The site on this bacterial tetratricopeptide repeat-containing protein poses a mixed chemical problem. Its helices and loops present nonpolar side chains alongside histidines, aspartates and arginines, so an antibody Fv must cover greasy surface while finding partners for the polar groups it buries.

Target sequence: MDETLTRINEGVQLHHQQGRREAARDLFAQVWEEIGGERGDPLHVCVLAHSMADVQDDVHEELLWDQRALAAADLLTDGRVAQAGVPMSVAALYPSLHLNLGECYRRLGDLDRARECLRQARAGIDALGDDAYGQLIRSGLDRLAQQLG

Starting design: VH: DVQLQESGPSLVKPSQTLSLTCSVTGDSSSSDDSSWIRKFPGNRLEYMGYVHILFHIYYNPSLKSRISITRDTSKNQYYLDLNSVTTEDTATYYCANDLVAYWGQGTLVTVSA VL: DIVLTQSPATLSVTPGNSVSLSCRASQSILKYLHWYQQKSHESPRLLIKAATTRLSGIPSRFSGSGSGTDFTLSINSVETEDFGMYFCQQIFSEPPTFGGGTKLEIK

Backbone model:
Amino acid sequence: MDETLTRINEGVQLHHQQGRREAARDLFAQVWEEIGGERGDPLHVCVLAHSMADVQDDVHEELLWDQRALAAADLLTDGRVAQAGVPMSVAALYPSLHLNLGECYRRLGDLDRARECLRQARAGIDALGDDAYGQLIRSGLDRLAQQLG
Amino acid sequence: DVQLQESGPSLVKPSQTLSLTCSVTGDSSSSDDSSWIRKFPGNRLEYMGYVHILFHIYYNPSLKSRISITRDTSKNQYYLDLNSVTTEDTATYYCANDLVAYWGQGTLVTVSA
Amino acid sequence: DIVLTQSPATLSVTPGNSVSLSCRASQSILKYLHWYQQKSHESPRLLIKAATTRLSGIPSRFSGSGSGTDFTLSINSVETEDFGMYFCQQIFSEPPTFGGGTKLEIK
């Protein structure tokens, strides 16, 4: 695992194991600057932005970071993902990214955009495997659909 | 097919950290998560947490301050650390890869003075 | 947390007879329920995913049904190798909780 991904993992552990959300945000902000922000390596930007979204207290900030993660995924190639040793396709990232955006829009009351995110996630759902991750994303999408009535 | 094997101590003293390793072998081109589950005396199962390849981590809130699940992709290994154990942490611990299909054999860990 | 209540806690059956095991969720989990079998001294084995989908290699005498809050695992013509513990698990919402189990034992 490269040094940048290792540092992102350190921040994720601060959040989940120790409950230190502010320390995790500070570490992620430092890494964000070091990789050149949105112009950094699309894999690093995508993973970092997703992780940063998870440590936000404000849904508007969470949405901004999830949007950055989606934008980075648009620049990511299967070749780059394989080079990093990640055993999944770029296409398999999109249902999760759209689920996260849809949840943010639902919490903000923008139900039209939430429904569009749900439609986008479902359009790509066949890229998900039939494993635990794929099942969790599928169940999350059905939960979002139920909430959006 | 994928095979999982838990390893680590079978006896841990109260207040210490319980550390277990899950080794993944077999035709494993793509396992992207690892979960830890424990079974208490009396057959109650508790889902402890998981780690996903892109650093998506979930910890059961009941364990949040004590649990760490980490991954070493170069060794195809996953690790569980459970801090500050008590006798109530005595259980059989399982690692599972892909929640739907593959569990290890389980390892009994006894917490006792 | 979504609570799964399994009943009965113990079910005694003579081989050859059929049984049904119940799992009830505290709220709708749609179809997102798994059934596991755990025999003595073995790890759990997934039998049924998504309420009704039998995994490859699982005998056809096992079947799952239900959705929403009420789920059933049926075993037609129980065989001696079927005795053990059966657990349901939901993966609809985190944490993915388990039921308390049903012990299937020889009558």

All structures and binding outcomes described here come from computation, and none from experiment. Numbering runs sequentially along each chain; binder residues are marked VH or VL, and unmarked residues belong to the target.

At the outset, CDR-H2 lies against the target's N-terminal region, CDR-H1 and CDR-H3 meet the stretch from Asp130 to Tyr133, and VL faces the helix that follows. Each step is compared with the template, the best design so far, which is initially the starting design.

## Step 1: VL 32 and 91

With VL Y32S and VL I91S, the design is predicted to bind far more weakly. In the template, VL Tyr32 lies against Arg138, Ser139 and Asp142, hydrogen bonding to Asp142 and the Arg138 backbone, while VL Ile91 rests on Gln135. The variant cannot be placed reliably, but serines would probably fall short of this helix. Neither substitution is kept.

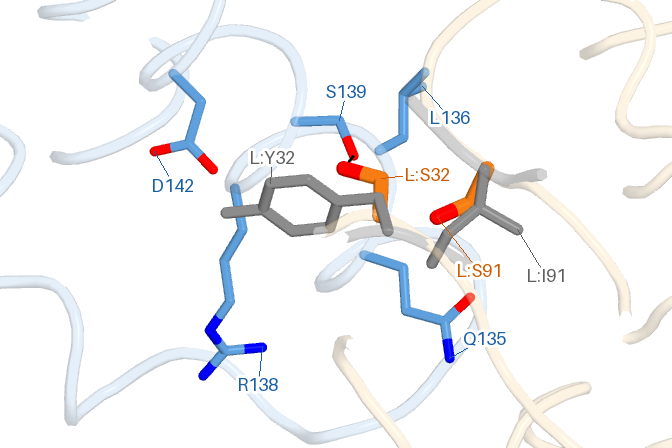
VL Y32S and I91S near Gln135, Arg138, Ser139 and Asp142, with old side chains gray, new ones orange and target residues blue. The close-ups each come from a single predicted structure, whose polar contacts are dashed; the description keeps to bonds found in a majority of the models.

## Step 2: VH 33 and VL 28

VH D33Y and VL S28R leave computed binding about the same. VH Asp33 hydrogen bonds to the Tyr133 backbone, whereas the tyrosine packs against that residue, perhaps an even trade. VL 28 only grazes Gln146 as either serine or arginine. The template stands.

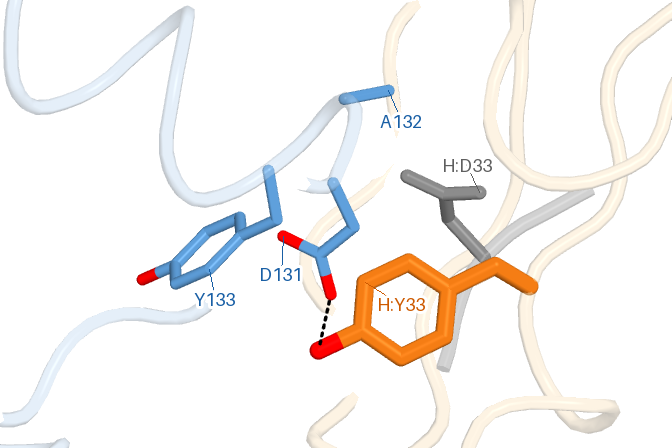
VH D33Y beside Asp131, Ala132 and Tyr133.

## Step 3: VH 50 and 54

Together, VH Y50T and VH L54N are predicted to diminish binding. VH Tyr50 covers Leu136, and VH Leu54 sits against Met88 and Leu93. Threonine makes no lasting contact and asparagine merely brushes Tyr133. Some neighboring contacts form and others break, but lost nonpolar packing is the likely cost. Both substitutions are dropped.

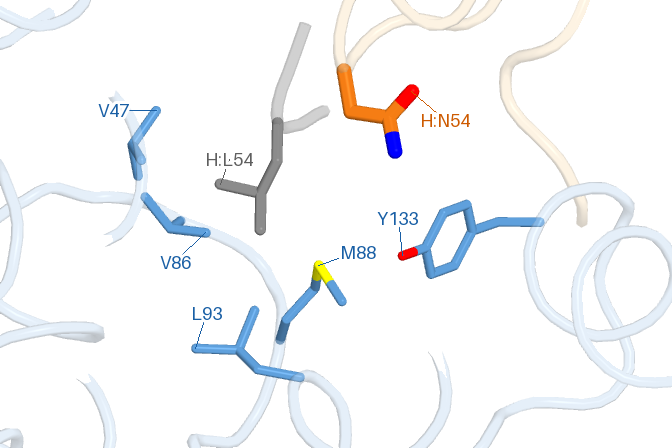
VH L54N with Val47, Val86, Met88, Leu93 and Tyr133.

## Step 4: VH 54 and 59

Computed binding barely moves with VH L54Y and VH Y59L. The tyrosine at VH 54 exchanges Met88 and Leu93 for Val86, retaining a nonpolar partner. VH Leu59 gives up the hydrogen bond to Gln13 but still lies against His16 and Gln17, suggesting that this bond is dispensable. The template is unchanged.

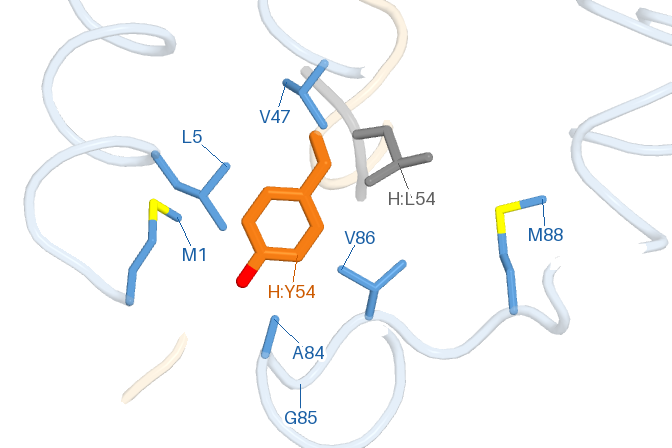
VH L54Y near Val47, Val86 and Met88.

## Step 5: VH 55 and 98

The design carrying VH F55D and VH D98Y is predicted to bind more weakly. VH Phe55 nestles among Met1, Leu5, Ile8, Asn9, Val12 and Val47, while VH Asp98 only skirts Asp130 and Asp131. The new arrangement is uncertain. Burying a carboxylate in that largely hydrophobic pocket should be costly, although the added tyrosine may share the blame. The pair is discarded.

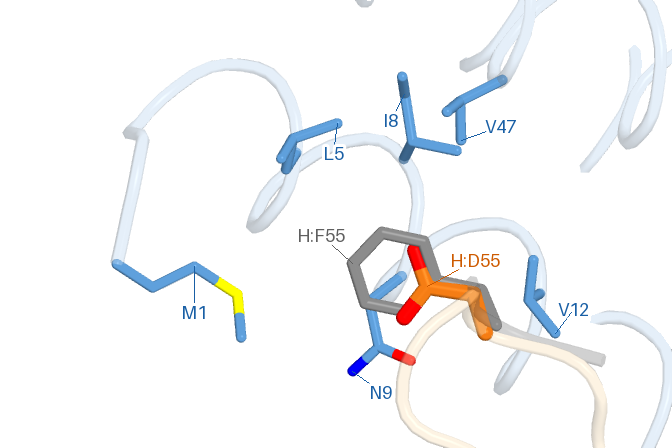
VH F55D among Met1, Leu5, Ile8, Asn9, Val12 and Val47.

## Step 6: VL 32 and 49

On introducing VL Y32G and VL K49I, computed binding goes down. Glycine removes the ring and hydroxyl that engage Arg138 and Asp142, and isoleucine cannot replace the salt bridge from framework VL Lys49 to Asp130. No dependable binding geometry emerges, and either loss could be responsible. The template remains.

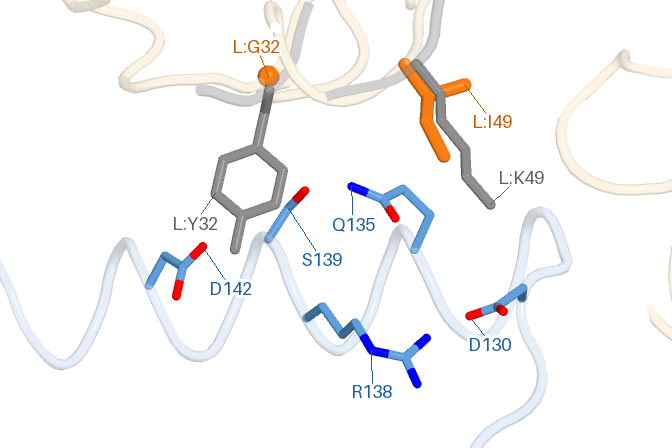
VL Y32G and K49I with Asp130, Arg138, Ser139 and Asp142.

## Step 7: VH 50 and VL 92

VH Y50R paired with VL F92L is predicted to diminish binding. The template sets VH Tyr50 against Leu136 and VL Phe92 against Arg143. The variant's placement is unresolved, but arginine would bring charge to a nonpolar contact, and leucine offers no flat face for the guanidinium of Arg143. Neither is retained.

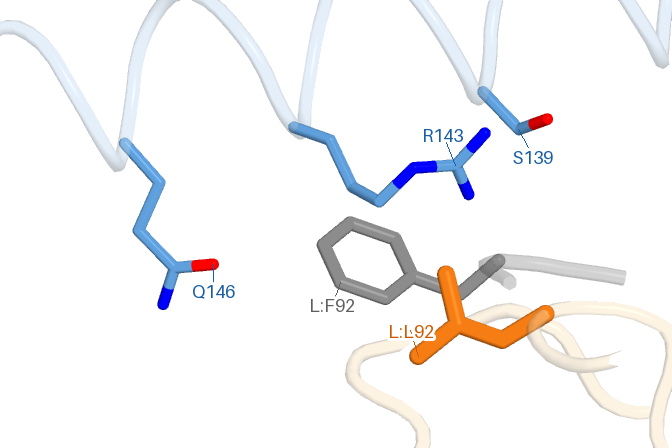
VL F92L near Ser139, Arg143 and Gln146.

## Step 8: VH 54 and 55

For VH L54R with VH F55Y, computed binding goes down sharply. Both original side chains occupy hydrophobic surroundings, VH Leu54 by Met88 and Leu93 and VH Phe55 by Leu5, Ile8 and Val47. A charge and a hydroxyl may find no partners there, though without a trustworthy model of the complex this is conjecture. The template is kept.

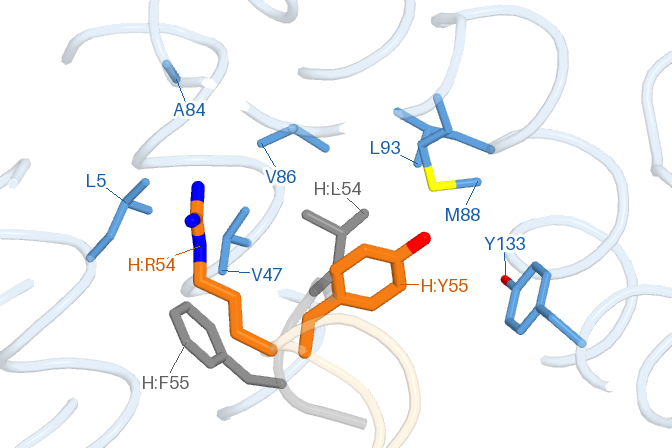
VH F55Y and L54R near Leu5, Val47, Val86, Met88 and Leu93.

## Step 9: VL 92 and 93

VL F92W and VL S93D are together predicted to boost binding. Tryptophan preserves the packing and backbone hydrogen bond that VL Phe92 makes with Arg143, extends over Asp142 and Gln146, and adds a backbone bond to Ser139. VL Asp93, like the serine, hardly reaches Arg143. The broader ring is a plausible cause, though it is not tested alone. Both substitutions enter the template.

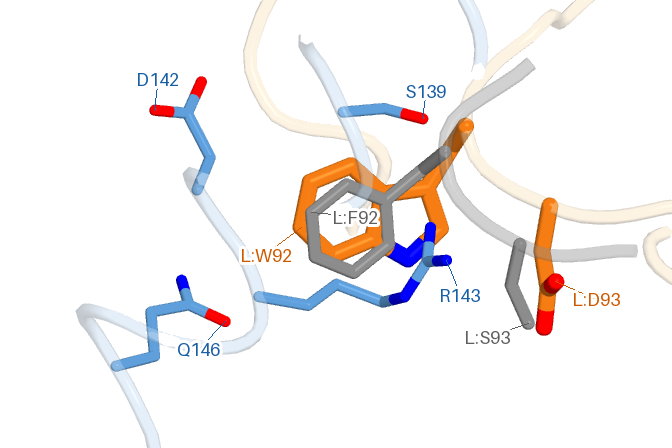
VL F92W and S93D with Ser139, Asp142, Arg143 and Gln146.

## Step 10: VH 99 and VL 93

The variant with VH L99F and VL D93Y is predicted to bind much more weakly. VH Leu99 fits against Asp131, Ala132 and Gln135, where a rigid ring may be too bulky. Tyrosine at VL 93 also removes a negative charge near Arg143. The complex is too poorly defined to separate these explanations, and both substitutions are set aside.

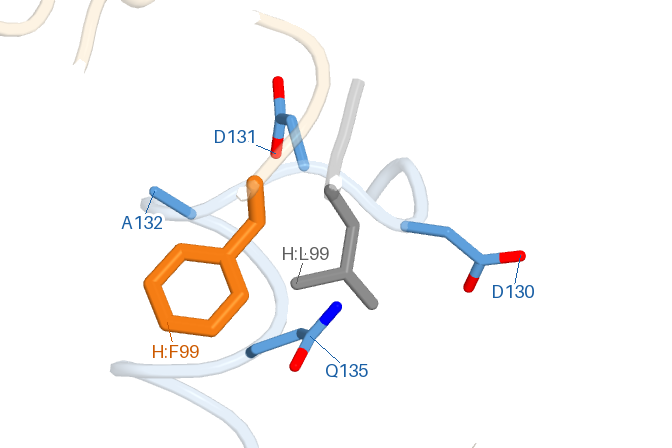
VH L99F beside Asp130, Asp131, Ala132 and Gln135.

## Step 11: VL 91

With VL I91L alone, computed binding goes up. Leucine keeps isoleucine's packing on Gln135 and backbone hydrogen bond to Ser139, so its own contacts do not explain the gain. Elsewhere, VL Asp93 forms a salt bridge with Arg143, VH Tyr50 reaches Tyr133, and VH Leu99 shifts from Ala132 toward Asp130. Moving the side-chain branch may let the interface settle differently. This design becomes the template.

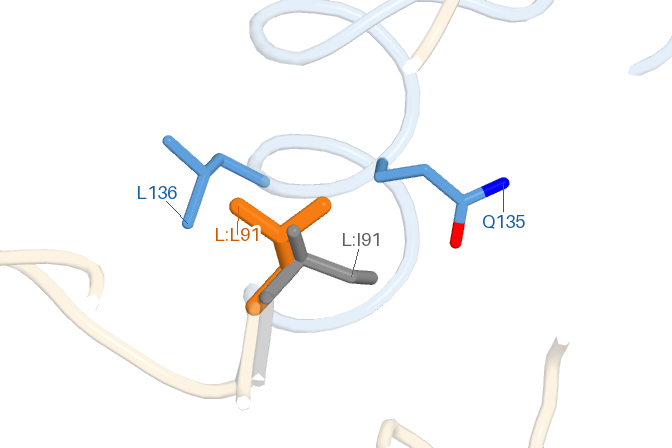
VL I91L next to Gln135 and Leu136.

## Step 12: VH 33 and 56

VH D33N and VH H56T have no appreciable effect on predicted binding. Asparagine replaces the like-charge approach of VH Asp33 to Asp131 with a hydrogen bond, but loses the bonds to the Ala132 and Tyr133 backbone. VH His56 packs against His50 and Tyr133 and hydrogen bonds to the latter, which threonine scarcely contacts. Gains and losses may cancel, and the template stays.

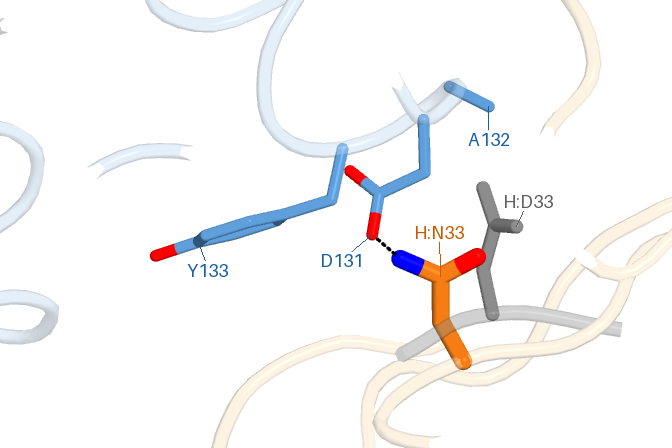
VH D33N with Asp131, Ala132 and Tyr133.

## Step 13: VH 56 and 100

With VH H56D and VH V100P, the design is predicted to bind more tightly. Aspartate hydrogen bonds to both His50 and Tyr133, whereas histidine bonds only to Tyr133, and this may outweigh its proximity to the target's Asp54. VH 100 has no persistent target contact in either form, so any effect of proline is presumably through the shape of CDR-H3. Both are carried forward.

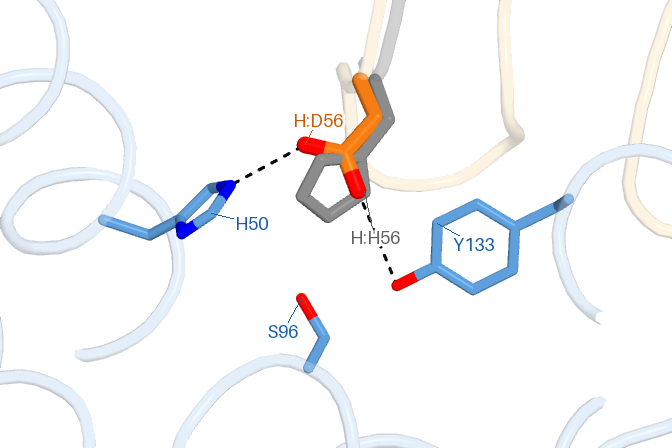
VH H56D near His50, Ser96 and Tyr133.

## Step 14: VH 52 and 98

The combination of VH H52T and VH D98N is predicted to boost binding. Threonine retains the histidine's contact with Tyr133 but not Met88. Asparagine withdraws from Asp131 and loses a backbone hydrogen bond to Ala132. Meanwhile, VH Ser30 gains a backbone bond to Asp130, and VH Asp32 no longer crowds Asp131 with like charge. Reduced repulsion at this acidic loop may explain the result. The template takes both substitutions.

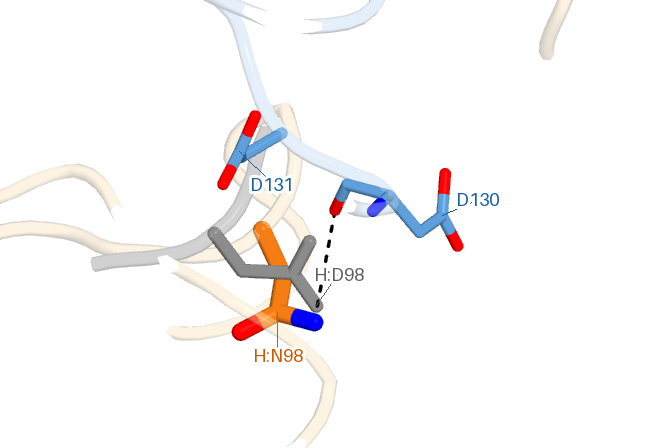
VH D98N beside Asp130 and Asp131.

## Step 15: VH 29 and VL 94

When VH S29V joins VL E94P, computed binding goes down. VH 29 stays clear of the target, and VL 94 rests on Leu136 before and after, so the cause looks indirect. CDR-H1 loses the backbone hydrogen bonds from VH Ser30 to Asp130 and VH Asp32 to Asp131, and the repulsion between the latter pair returns. Neither substitution is adopted.

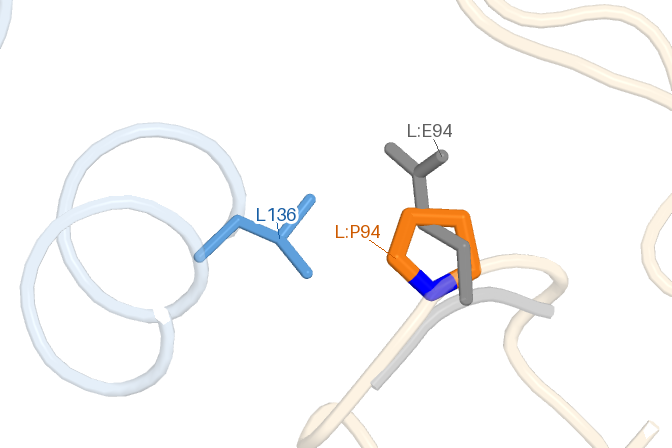
VL E94P against Leu136.

## The resulting design

The best design is that of step 14, carrying VH H52T, H56D, D98N and V100P with VL I91L, F92W and S93D. It is predicted to bind far more tightly than the starting design, with a confidently modelled interface.

Final design: VH: DVQLQESGPSLVKPSQTLSLTCSVTGDSSSSDDSSWIRKFPGNRLEYMGYVTILFDIYYNPSLKSRISITRDTSKNQYYLDLNSVTTEDTATYYCANNLPAYWGQGTLVTVSA VL: DIVLTQSPATLSVTPGNSVSLSCRASQSILKYLHWYQQKSHESPRLLIKAATTRLSGIPSRFSGSGSGTDFTLSINSVETEDFGMYFCQQLWDEPPTFGGGTKLEIK

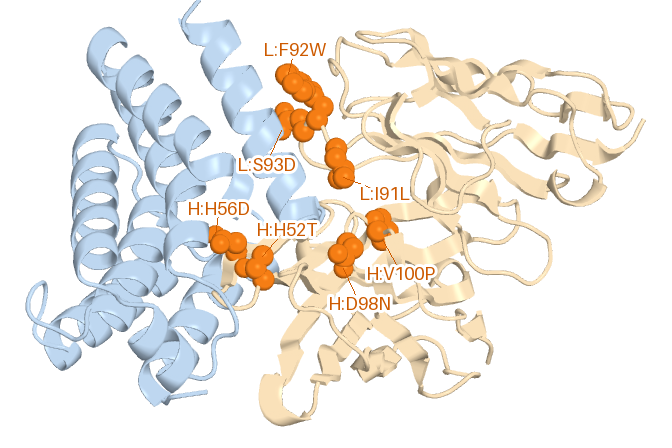
The whole final complex, with the target pale blue, the binder pale orange and side chains that differ from the start as orange spheres.

## What the target wants

On the hydrophobic side, the predictions favor phenylalanine at VH 55 in the pocket around Leu5, Ile8 and Val47, leucine or a comparable packing residue at VH 54, and tyrosine at VH 50 over Leu136. Nearby, His50 and Tyr133 appear to suit a hydrogen-bond acceptor such as VH Asp56.

Along the helix from Gln135 to Gln146, they favor broad aromatics at VL 32 and VL 92, leucine at VL 91 and VH 99, and aspartate at VL 93 opposite Arg143. The acidic loop seems best met by backbone hydrogen bonds from CDR-H1, VL Lys49 opposite Asp130, and a neutral asparagine at VH 98.

The predictions argue against charged or small polar groups at VH 50, 54 and 55, a hydroxyl on the VH 55 ring, shrinking VL 32 or 91, and enlarging VH 99. Only VL I91L is tested alone, so the other preferences are inferences from paired substitutions.